# A nanobody against the loops of an actinomycete endoglucosaminidase

The target, an actinomycete mannosyl-glycoprotein endo-beta-N-acetylglucosaminidase, poses a problem of mixed chemistry. Acidic, basic and aromatic side chains lie close together, many of them on loops. A binder has to cover the greasy surfaces while replacing the water it strips from charges and exposed backbone.

Target sequence: MPDAAVPAAQCTLPGSGFTLTGEQITNARIIAQIALDRGLPQRAVVIALATAMQESRLRNIDYGDRDSLGLFQQRPSQGWGTPQQVQDPAYAAGKFYDHLVQVPDWPTRRLTDAAQIVQRSGFPEAYQKHEVMAVELAAALAHGDLACS

Starting nanobody: QVQLVESGGGSVQAGGSLRLSCAASGSVSRFSAMGWFRQAPGKEREGVAALLLLFDDEYYANSVKGRFTVSLDNAKNTVYLQMNSLKPEDTALYYCAARRRTRGKEVTKDSDIYWGQGTQVTVSA

Predicted starting complex, target first:
């Protein structure tokens, strides 16, 4: 007799109802853990989550513009690391935080401005729309409030 | 080579509308982004609106949000910019641009941004 199929893990943010796949949650947990390991405030996690959502939809992708790769779409040709390194979620988050902490006033600066200074994208305002989701997700990760199925 | 041909520019009074078109010579499915930049005399070129095709997203500069709408007709390989409630500060040369989609390798010249020749938009007070 067949076992009942177990559906793929999926988590829902309780406030917004925004739904994340198991892959997205796994990557979000790594992003949050790297900030915690470095003693960075929750604002760093919020900015990183919003940035990764814009760049890759929180997926560790092996494609992108030019030679961009991974969660943060970091470019090996621009000194972010080897192709293998920038596709390592922990490495990529670490490199993002390395640059974020150098941004003047980053904890109080507008999210999209801080992200843009790090990412140097052609679309400076693109990160801001993710802030509400990122605040909720960062809080949920810290407190275990995700509704997963 | 990809060729981008803009049309629809012109002169209009403040409060008016214009629709820009940008036809690509090849399939837009090969682009990661396609959209519009503008440059006013003495200013740097700035992004106005774009389709971010990797994840079916849209981008708008804050100065144009709520007034401009970008859209795509896949069958015609044409991106449009609907510009409503135009202001004198929207006066600029508007360029269509497209960025080639890649597979995570350092890109050659063929994967650079492709630019159109530009179409002038002039908004009088």
């Amino acid at each position: 007799m067949p076992d009942a199929a177990v559906p793929a893990a999926q988590c829902t943010l309780p406030g917004s109802g925004f739904t994340l796949t198991g892959e997205q949650i796994t990557n979000a947990r790594i992003i949050a853990q790297i900030a915690l390991d470095r003693g960075l405030p929750q604002r760093a996690v919020v900015i990183a989550l919003a940035t990764a959502m814009q760049e890759s939809r929180l997926r560790n992708i092996d494609y992108g513009d030019r030679d961009s790769l991974g969660l943060f779409q970091q470019r090996p040709s621009q000194g972010w690391g080897t192709p293998q390194q920038v596709q390592d979620p922990a490495y990529a988050a670490g490199k993002f935080y390395d640059h974020l902490v150098q941004v003047p006033d980053w904890p109080t600066r507008r999210l999209t401005d801080a992200a843009q200074i790090v990412q140097r994208s052609g679309f400076p305002e693109a990160y801001q729309k993710h802030e509400v989701m990122a605040v909720e997700l960062a809080a949920a990760l810290a407190h275990g409030d995700l509704a997963c199925s | 080579q990809v060729q981008l041909v803009e049309s629809g520019g012109g002169s209009v009074q403040a409060g008016g509308s214009l629709r820009l078109s940008c036809a690509a010579s090849g399939s837009v499915s090969r682009f990661s982004a396609m959209g519009w930049f503008r440059q006013a005399p003495g200013k740097e070129r700035e992004g106005v609106a774009a389709l971010l095709l990797l994840f079916d997203d849209e981008y708008y500069a804050n100065s144009v949000k709520g007034r401009f709408t970008v859209s795509l007709d896949n069958a015609k390989n044409t991106v449009y910019l609907q510009m409503n409630s135009l202001k004198p500060e929207d006066t600029a040369l508007y360029y269509c641009a497209a960025r080639r989609r890649t597979r995570g390798k350092e890109v050659t010249k063929d994967s650079d941004i492709y630019w159109g020749q530009g179409t002038q938009v002039t908004v009088s007070a």

Every structure and binding outcome here is a computational prediction, not a measurement. Residues are numbered sequentially along each chain, without an antibody numbering scheme. Each design makes one swap in the template, the best design so far, and is compared with it.

## CDR3 along the target's acidic loop

The first design changes Gly104 to Ala in the binder's CDR3, where the glycine only grazes the target's Asp62, Tyr63 and Leu69. The prediction places it above the template, which it replaces. Ala104 rests against Asp62 and Leu69 and forms a backbone hydrogen bond with Asp62, although the binder's Thr102 stops packing against the target's Arg66. The added methyl probably fills a small gap.

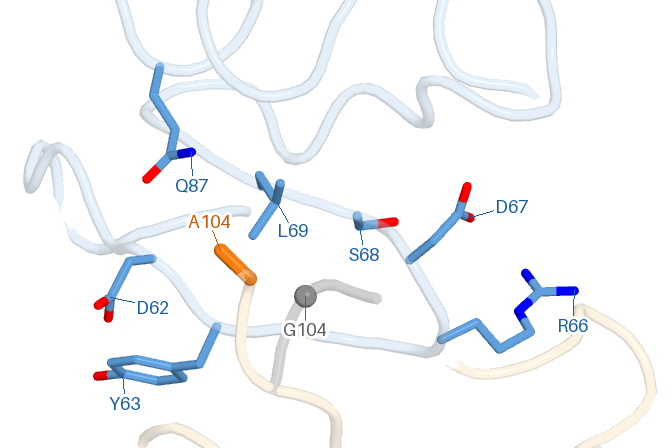
Gly104 to Ala near the target's Asp62, Tyr63 and Leu69, with the old side chain gray, the new one orange and target residues blue. Each close-up shows one of several predicted models, with close polar atoms joined by dashes; the text goes by what most predictions agree on, which may be fewer bonds.

Next comes Thr102 to Gln. The threonine hydrogen-bonds to the backbone of the target's Gly64 and Arg66. The swap seems to enhance predicted affinity greatly and joins the template. Gln102 keeps the Gly64 bond and trades the other for packing against Arg66 and Asp67, so a longer reach may be what helps.

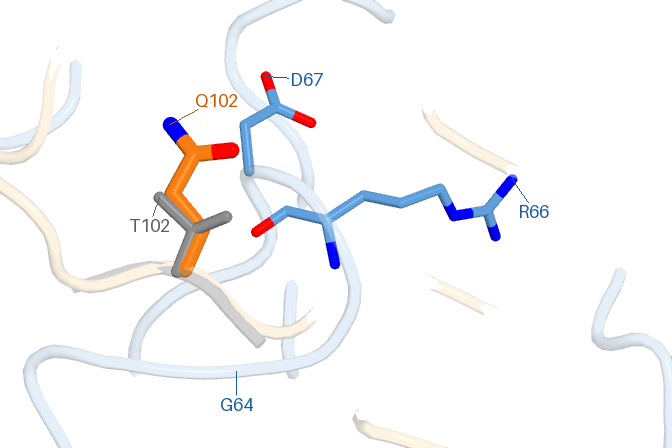
Thr102 to Gln beside the target's Gly64, Arg66 and Asp67.

## CDR1 and CDR2 at the aromatic residues

Ala33 to Thr alters a CDR1 residue lying against the target's Phe123. The computed verdict is strongly destabilizing for binding. The nanobody cannot be placed reliably, so its new contacts are unknown; a branched, polar side chain may crowd the ring.

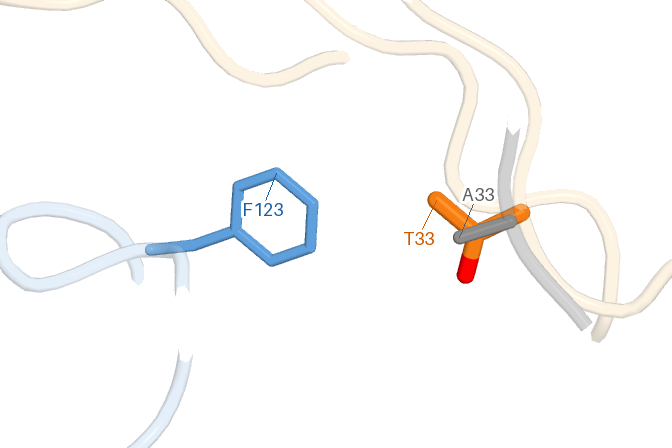
Ala33 to Thr beside the target's Phe123.

In CDR2, Leu54 to Ser replaces a side chain that covers the target's Tyr63 and Gly64. This design is predicted to fall far below the template. No dependable binding mode emerges, plausibly because serine is too short and polar to supply leucine's nonpolar fit.

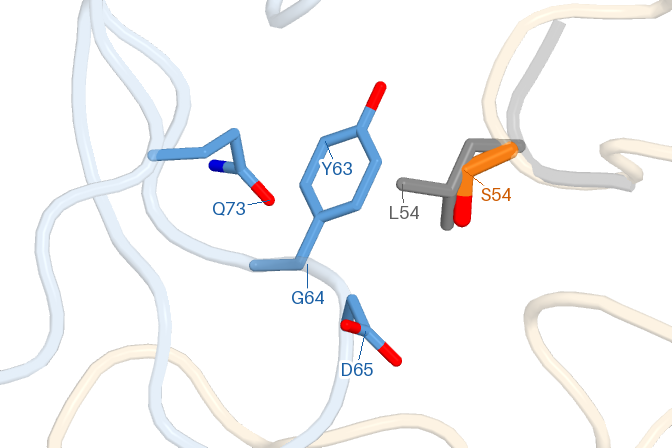
Leu54 to Ser, overlaid on the template's pose, near the target's Tyr63 and Gly64.

## The CDR3 contact with Leu69

Ala104 to Gly removes the binder methyl that meets the target's Asp62 and Leu69. The swap seems to diminish predicted affinity, so alanine stays. Glycine keeps the backbone bond to Asp62 but loses the packing, and the binder's Arg101 loses contact with the target's Tyr63. Alanine's advantage therefore appears to go beyond that hydrogen bond.

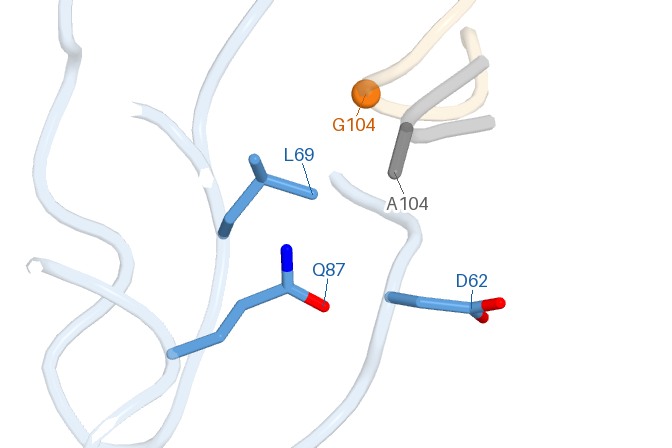
Ala104 to Gly near the target's Asp62 and Leu69.

## Polar and nonpolar contacts around CDR1 and CDR2

Asp57 to Tyr replaces a binder carboxylate that forms salt bridges with the target's Arg57 and Lys129. In the model, this is heavily destabilizing for binding. The complex has no trustworthy arrangement, and the likely cause is that two positive charges lose their shared partner.

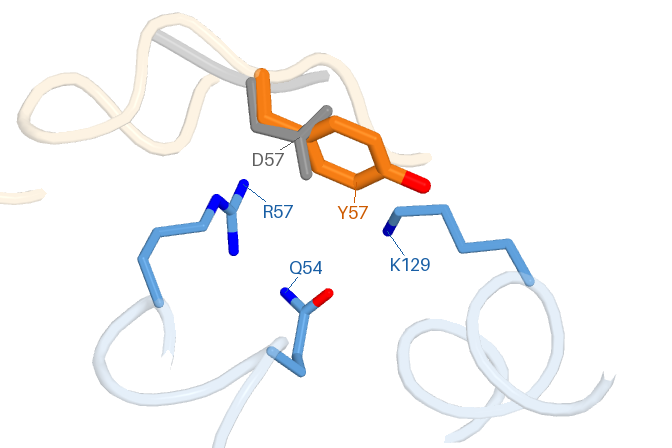
Asp57 to Tyr, overlaid on the template's pose, near the target's Arg57 and Lys129.

The binder's Tyr59 lies across the target's Phe123, Glu125 and Ala126 and hydrogen-bonds to the Glu125 backbone. Changing Tyr59 to Met puts the design far below the template in the predictions. Its placement is uncertain. Methionine is hydrophobic, but it offers neither a flat ring nor a hydroxyl, and either loss could matter.

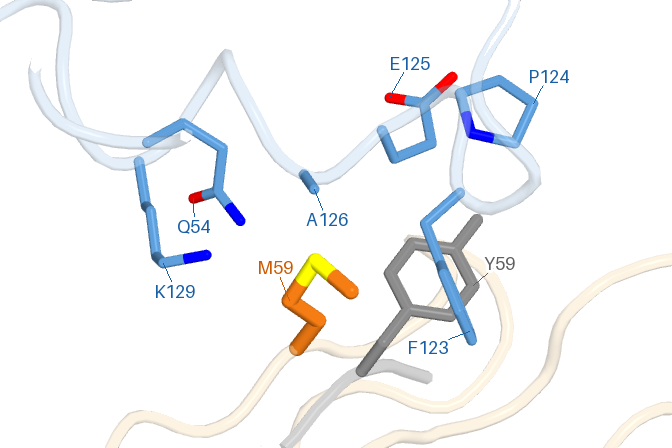
Tyr59 to Met near the target's Phe123, Glu125 and Ala126.

Ser32 to Trp enlarges a CDR1 residue that touches and hydrogen-bonds to the target's Asp65. Predicted affinity seems to drop sharply. The model finds no convincing complex, perhaps because an indole cannot fit where the small hydroxyl meets the carboxylate.

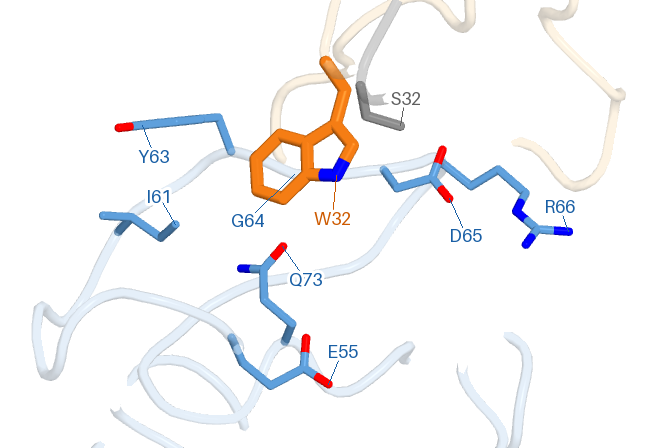
Ser32 to Trp near the target's Gly64, Asp65 and Arg66.

Leu54 to Ile moves a branch in the binder side chain covering the target's Tyr63 and Gly64. The computed effect on binding is strongly destabilizing. Isoleucine touches the same residues, so the contacts do not explain the loss. Taken with the serine result, it suggests that leucine's shape matters as well as its greasiness.

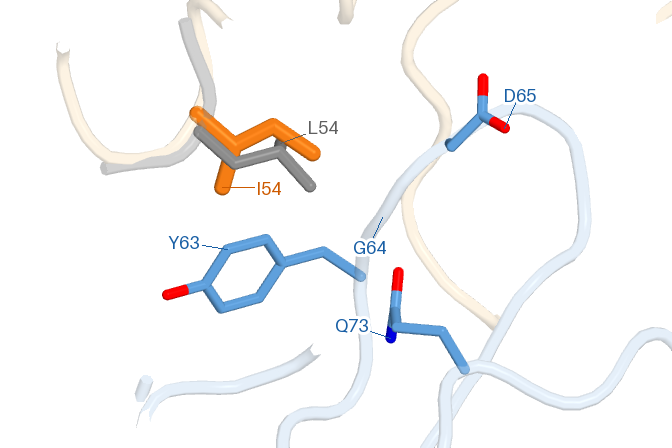
Leu54 to Ile beside the target's Tyr63 and Gly64.

Met34 to Ile changes a CDR1 residue with no persistent contact to the target. The design is predicted to rank above the template and takes its place. Isoleucine makes no lasting contact either, leaving the gain unexplained. This position usually faces the nanobody core, so it might help support the neighboring Ser32 and Ala33.

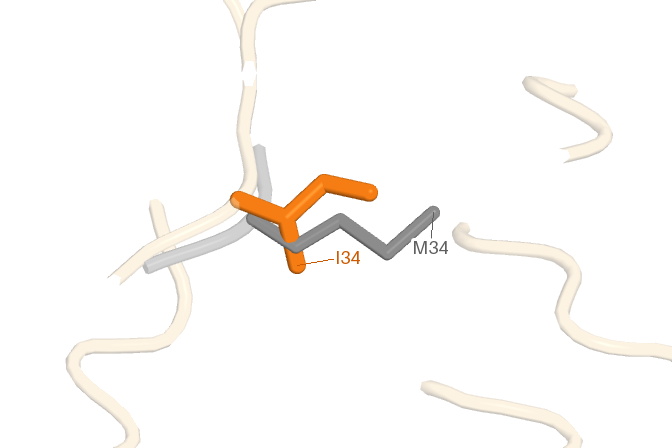
Met34 to Ile, with no target residue near enough to be drawn.

## The space beside Asp62 and Leu69

Ala104 to Arg puts a long, positive binder side chain where alanine meets the target's Asp62 and Leu69. The swap seems to weaken modelled binding severely. Arg104 only skims those residues and the backbone bond disappears, while the binder's Val107 picks up a contact with the target's Pro83. Despite the nearby acid, the spot appears to suit a methyl better than a bulky cation.

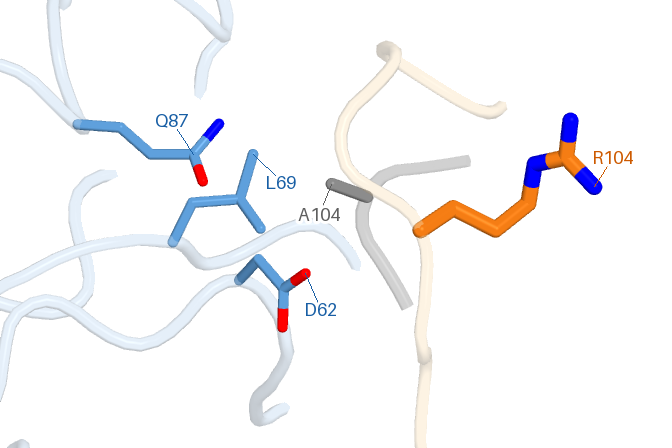
Ala104 to Arg near the target's Asp62 and Leu69.

## CDR2 between Arg57 and Glu125

Asp57 to His offers the target's Arg57 and Lys129 an imidazole in place of the binder's bridging carboxylate. The predicted verdict is sharply destabilizing for binding, and the pose is unresolved. Histidine can accept a hydrogen bond, but presumably that cannot replace a negative charge.

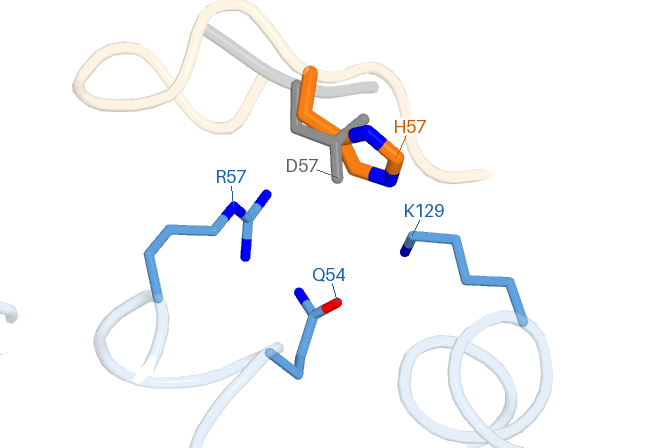
Asp57 to His, overlaid on the template's pose, near the target's Arg57 and Lys129.

Tyr59 to Phe removes only the hydroxyl from the binder residue that covers the target's Phe123, Glu125 and Ala126 and bonds to the Glu125 backbone. The prediction puts it far beneath the template, with no reliable placement. Since the ring remains, the hydroxyl and its hydrogen bond look important, which also fits the methionine result.

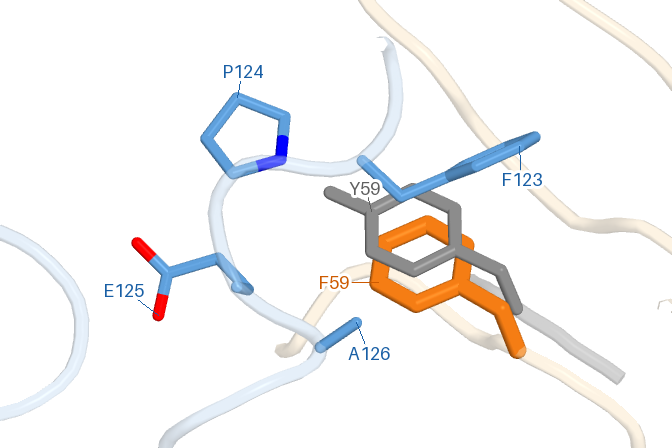
Tyr59 to Phe near the target's Phe123, Glu125 and Ala126.

Asp57 to Ala trims away the binder group that pairs with the target's Arg57 and Lys129. This seems to cut predicted affinity steeply, and the model again cannot settle on a complex. Alanine is too small to crowd the site, so lost charge is the simplest explanation for all three replacements.

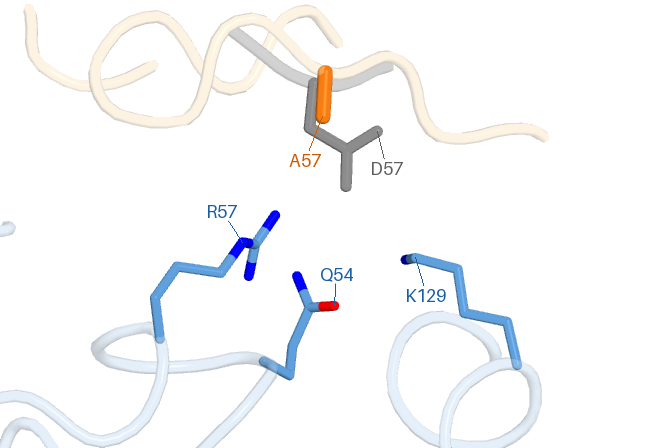
Asp57 to Ala, overlaid on the template's pose, near the target's Arg57 and Lys129.

## CDR3 at Arg66 and Asp67

Ser111 to Asn lengthens a CDR3 residue that has no regular contact with the target. The swap is computed to stabilize binding and is carried forward. Asn111 touches the target's Asp67 and hydrogen-bonds to its backbone. Elsewhere, the binder's Arg99 gains contact with the target's Phe123, and Gln102 bonds to the Arg66 backbone. The amide probably reaches a partner that serine cannot, helping to seat the loop.

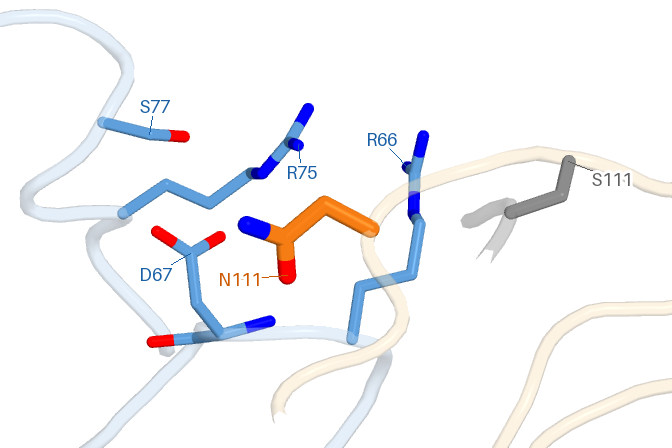
Ser111 to Asn near the target's Arg66 and Asp67, with the earlier binder overlaid on the new pose.

Gln102 to Leu removes the amide from a binder residue that now lies against the target's Arg66 and bonds to the backbone of both Gly64 and Arg66. The prediction places it level with the template, which keeps glutamine. Leucine retains the Gly64 bond and the Arg66 packing but loses the other bond. Packing along Arg66 thus seems to count for more than polarity.

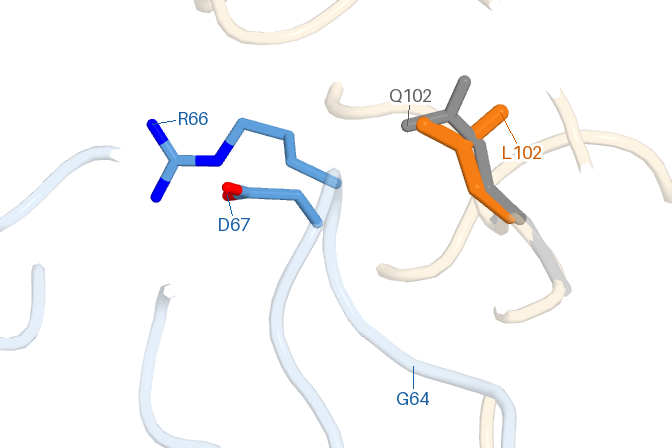
Gln102 to Leu beside the target's Gly64, Arg66 and Asp67.

## CDR2 at Ser56 and Asp65's partner in CDR1

Phe55 to Ile replaces a binder ring resting on the target's Ser56 and Arg57. The swap seems to leave predicted affinity intact and is not adopted. Isoleucine keeps both contacts and adds the target's Gln54, while the binder's Leu54 gains the target's Gln73. Nonpolar cover appears sufficient here, without an aromatic ring.

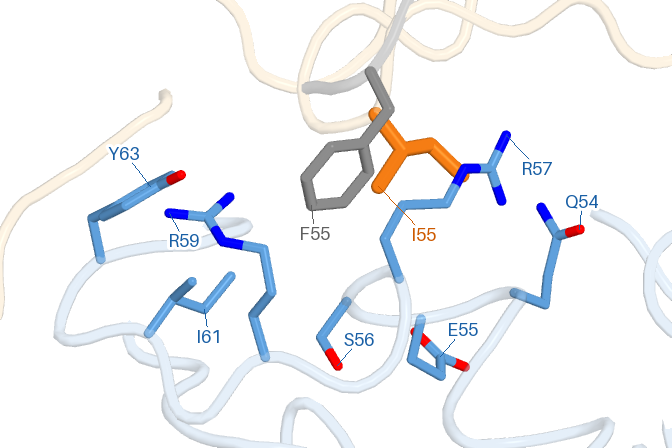
Phe55 to Ile near the target's Gln54, Ser56 and Arg57.

Ser32 to Gln gives the binder a longer polar group where serine touches and bonds to the target's Asp65. The modelled result is strongly destabilizing for binding, with no credible pose. Glutamine can donate hydrogen bonds, so, as with tryptophan, size is the likelier obstacle.

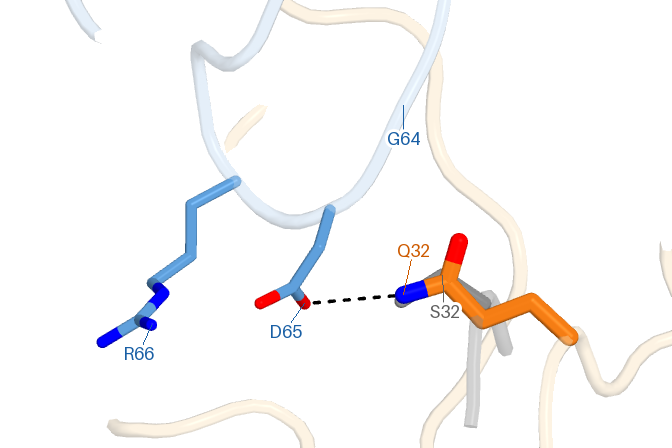
Ser32 to Gln near the target's Gly64, Asp65 and Arg66.

## What the target wants

The best design carries Met34 to Ile, Thr102 to Gln, Gly104 to Ala and Ser111 to Asn. It is predicted to bind far better than the starting nanobody, with a confidently modelled interface.

Final sequence: QVQLVESGGGSVQAGGSLRLSCAASGSVSRFSAIGWFRQAPGKEREGVAALLLLFDDEYYANSVKGRFTVSLDNAKNTVYLQMNSLKPEDTALYYCAARRRQRAKEVTKDNDIYWGQGTQVTVSA

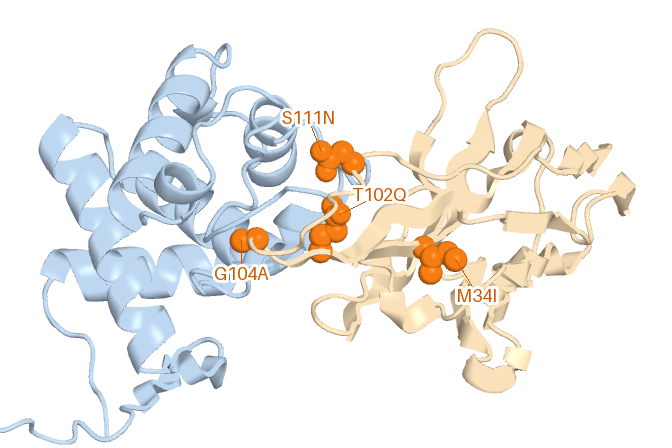
The final complex, with the target pale blue, the binder pale orange and the side chains that differ from the start as orange spheres.

The predictions favor keeping the CDR1 and CDR2 anchors. Binder position 57 wants a negative charge facing the target's Arg57 and Lys129. Position 59 wants tyrosine, hydroxyl included, against Glu125, and position 54 wants leucine over Tyr63 and Gly64. Small residues suit the other two anchors: serine at 32 for Asp65 and alanine at 33 for Phe123. Position 55 accepts either phenylalanine or isoleucine, and isoleucine is favored at 34, apparently indirectly.

In CDR3, the predictions favor following the target's backbone from Asp62 to Asp67, with alanine at 104, glutamine or leucine at 102 and asparagine at 111. The binder's Arg99 and Arg103 form salt bridges with the target's Asp65 and Asp62, though no swap tests them. The changes to avoid are added bulk at 32 or 33, glycine or arginine at 104, a neutral residue at 57, and even the conservative-looking isoleucine at 54 or phenylalanine at 59.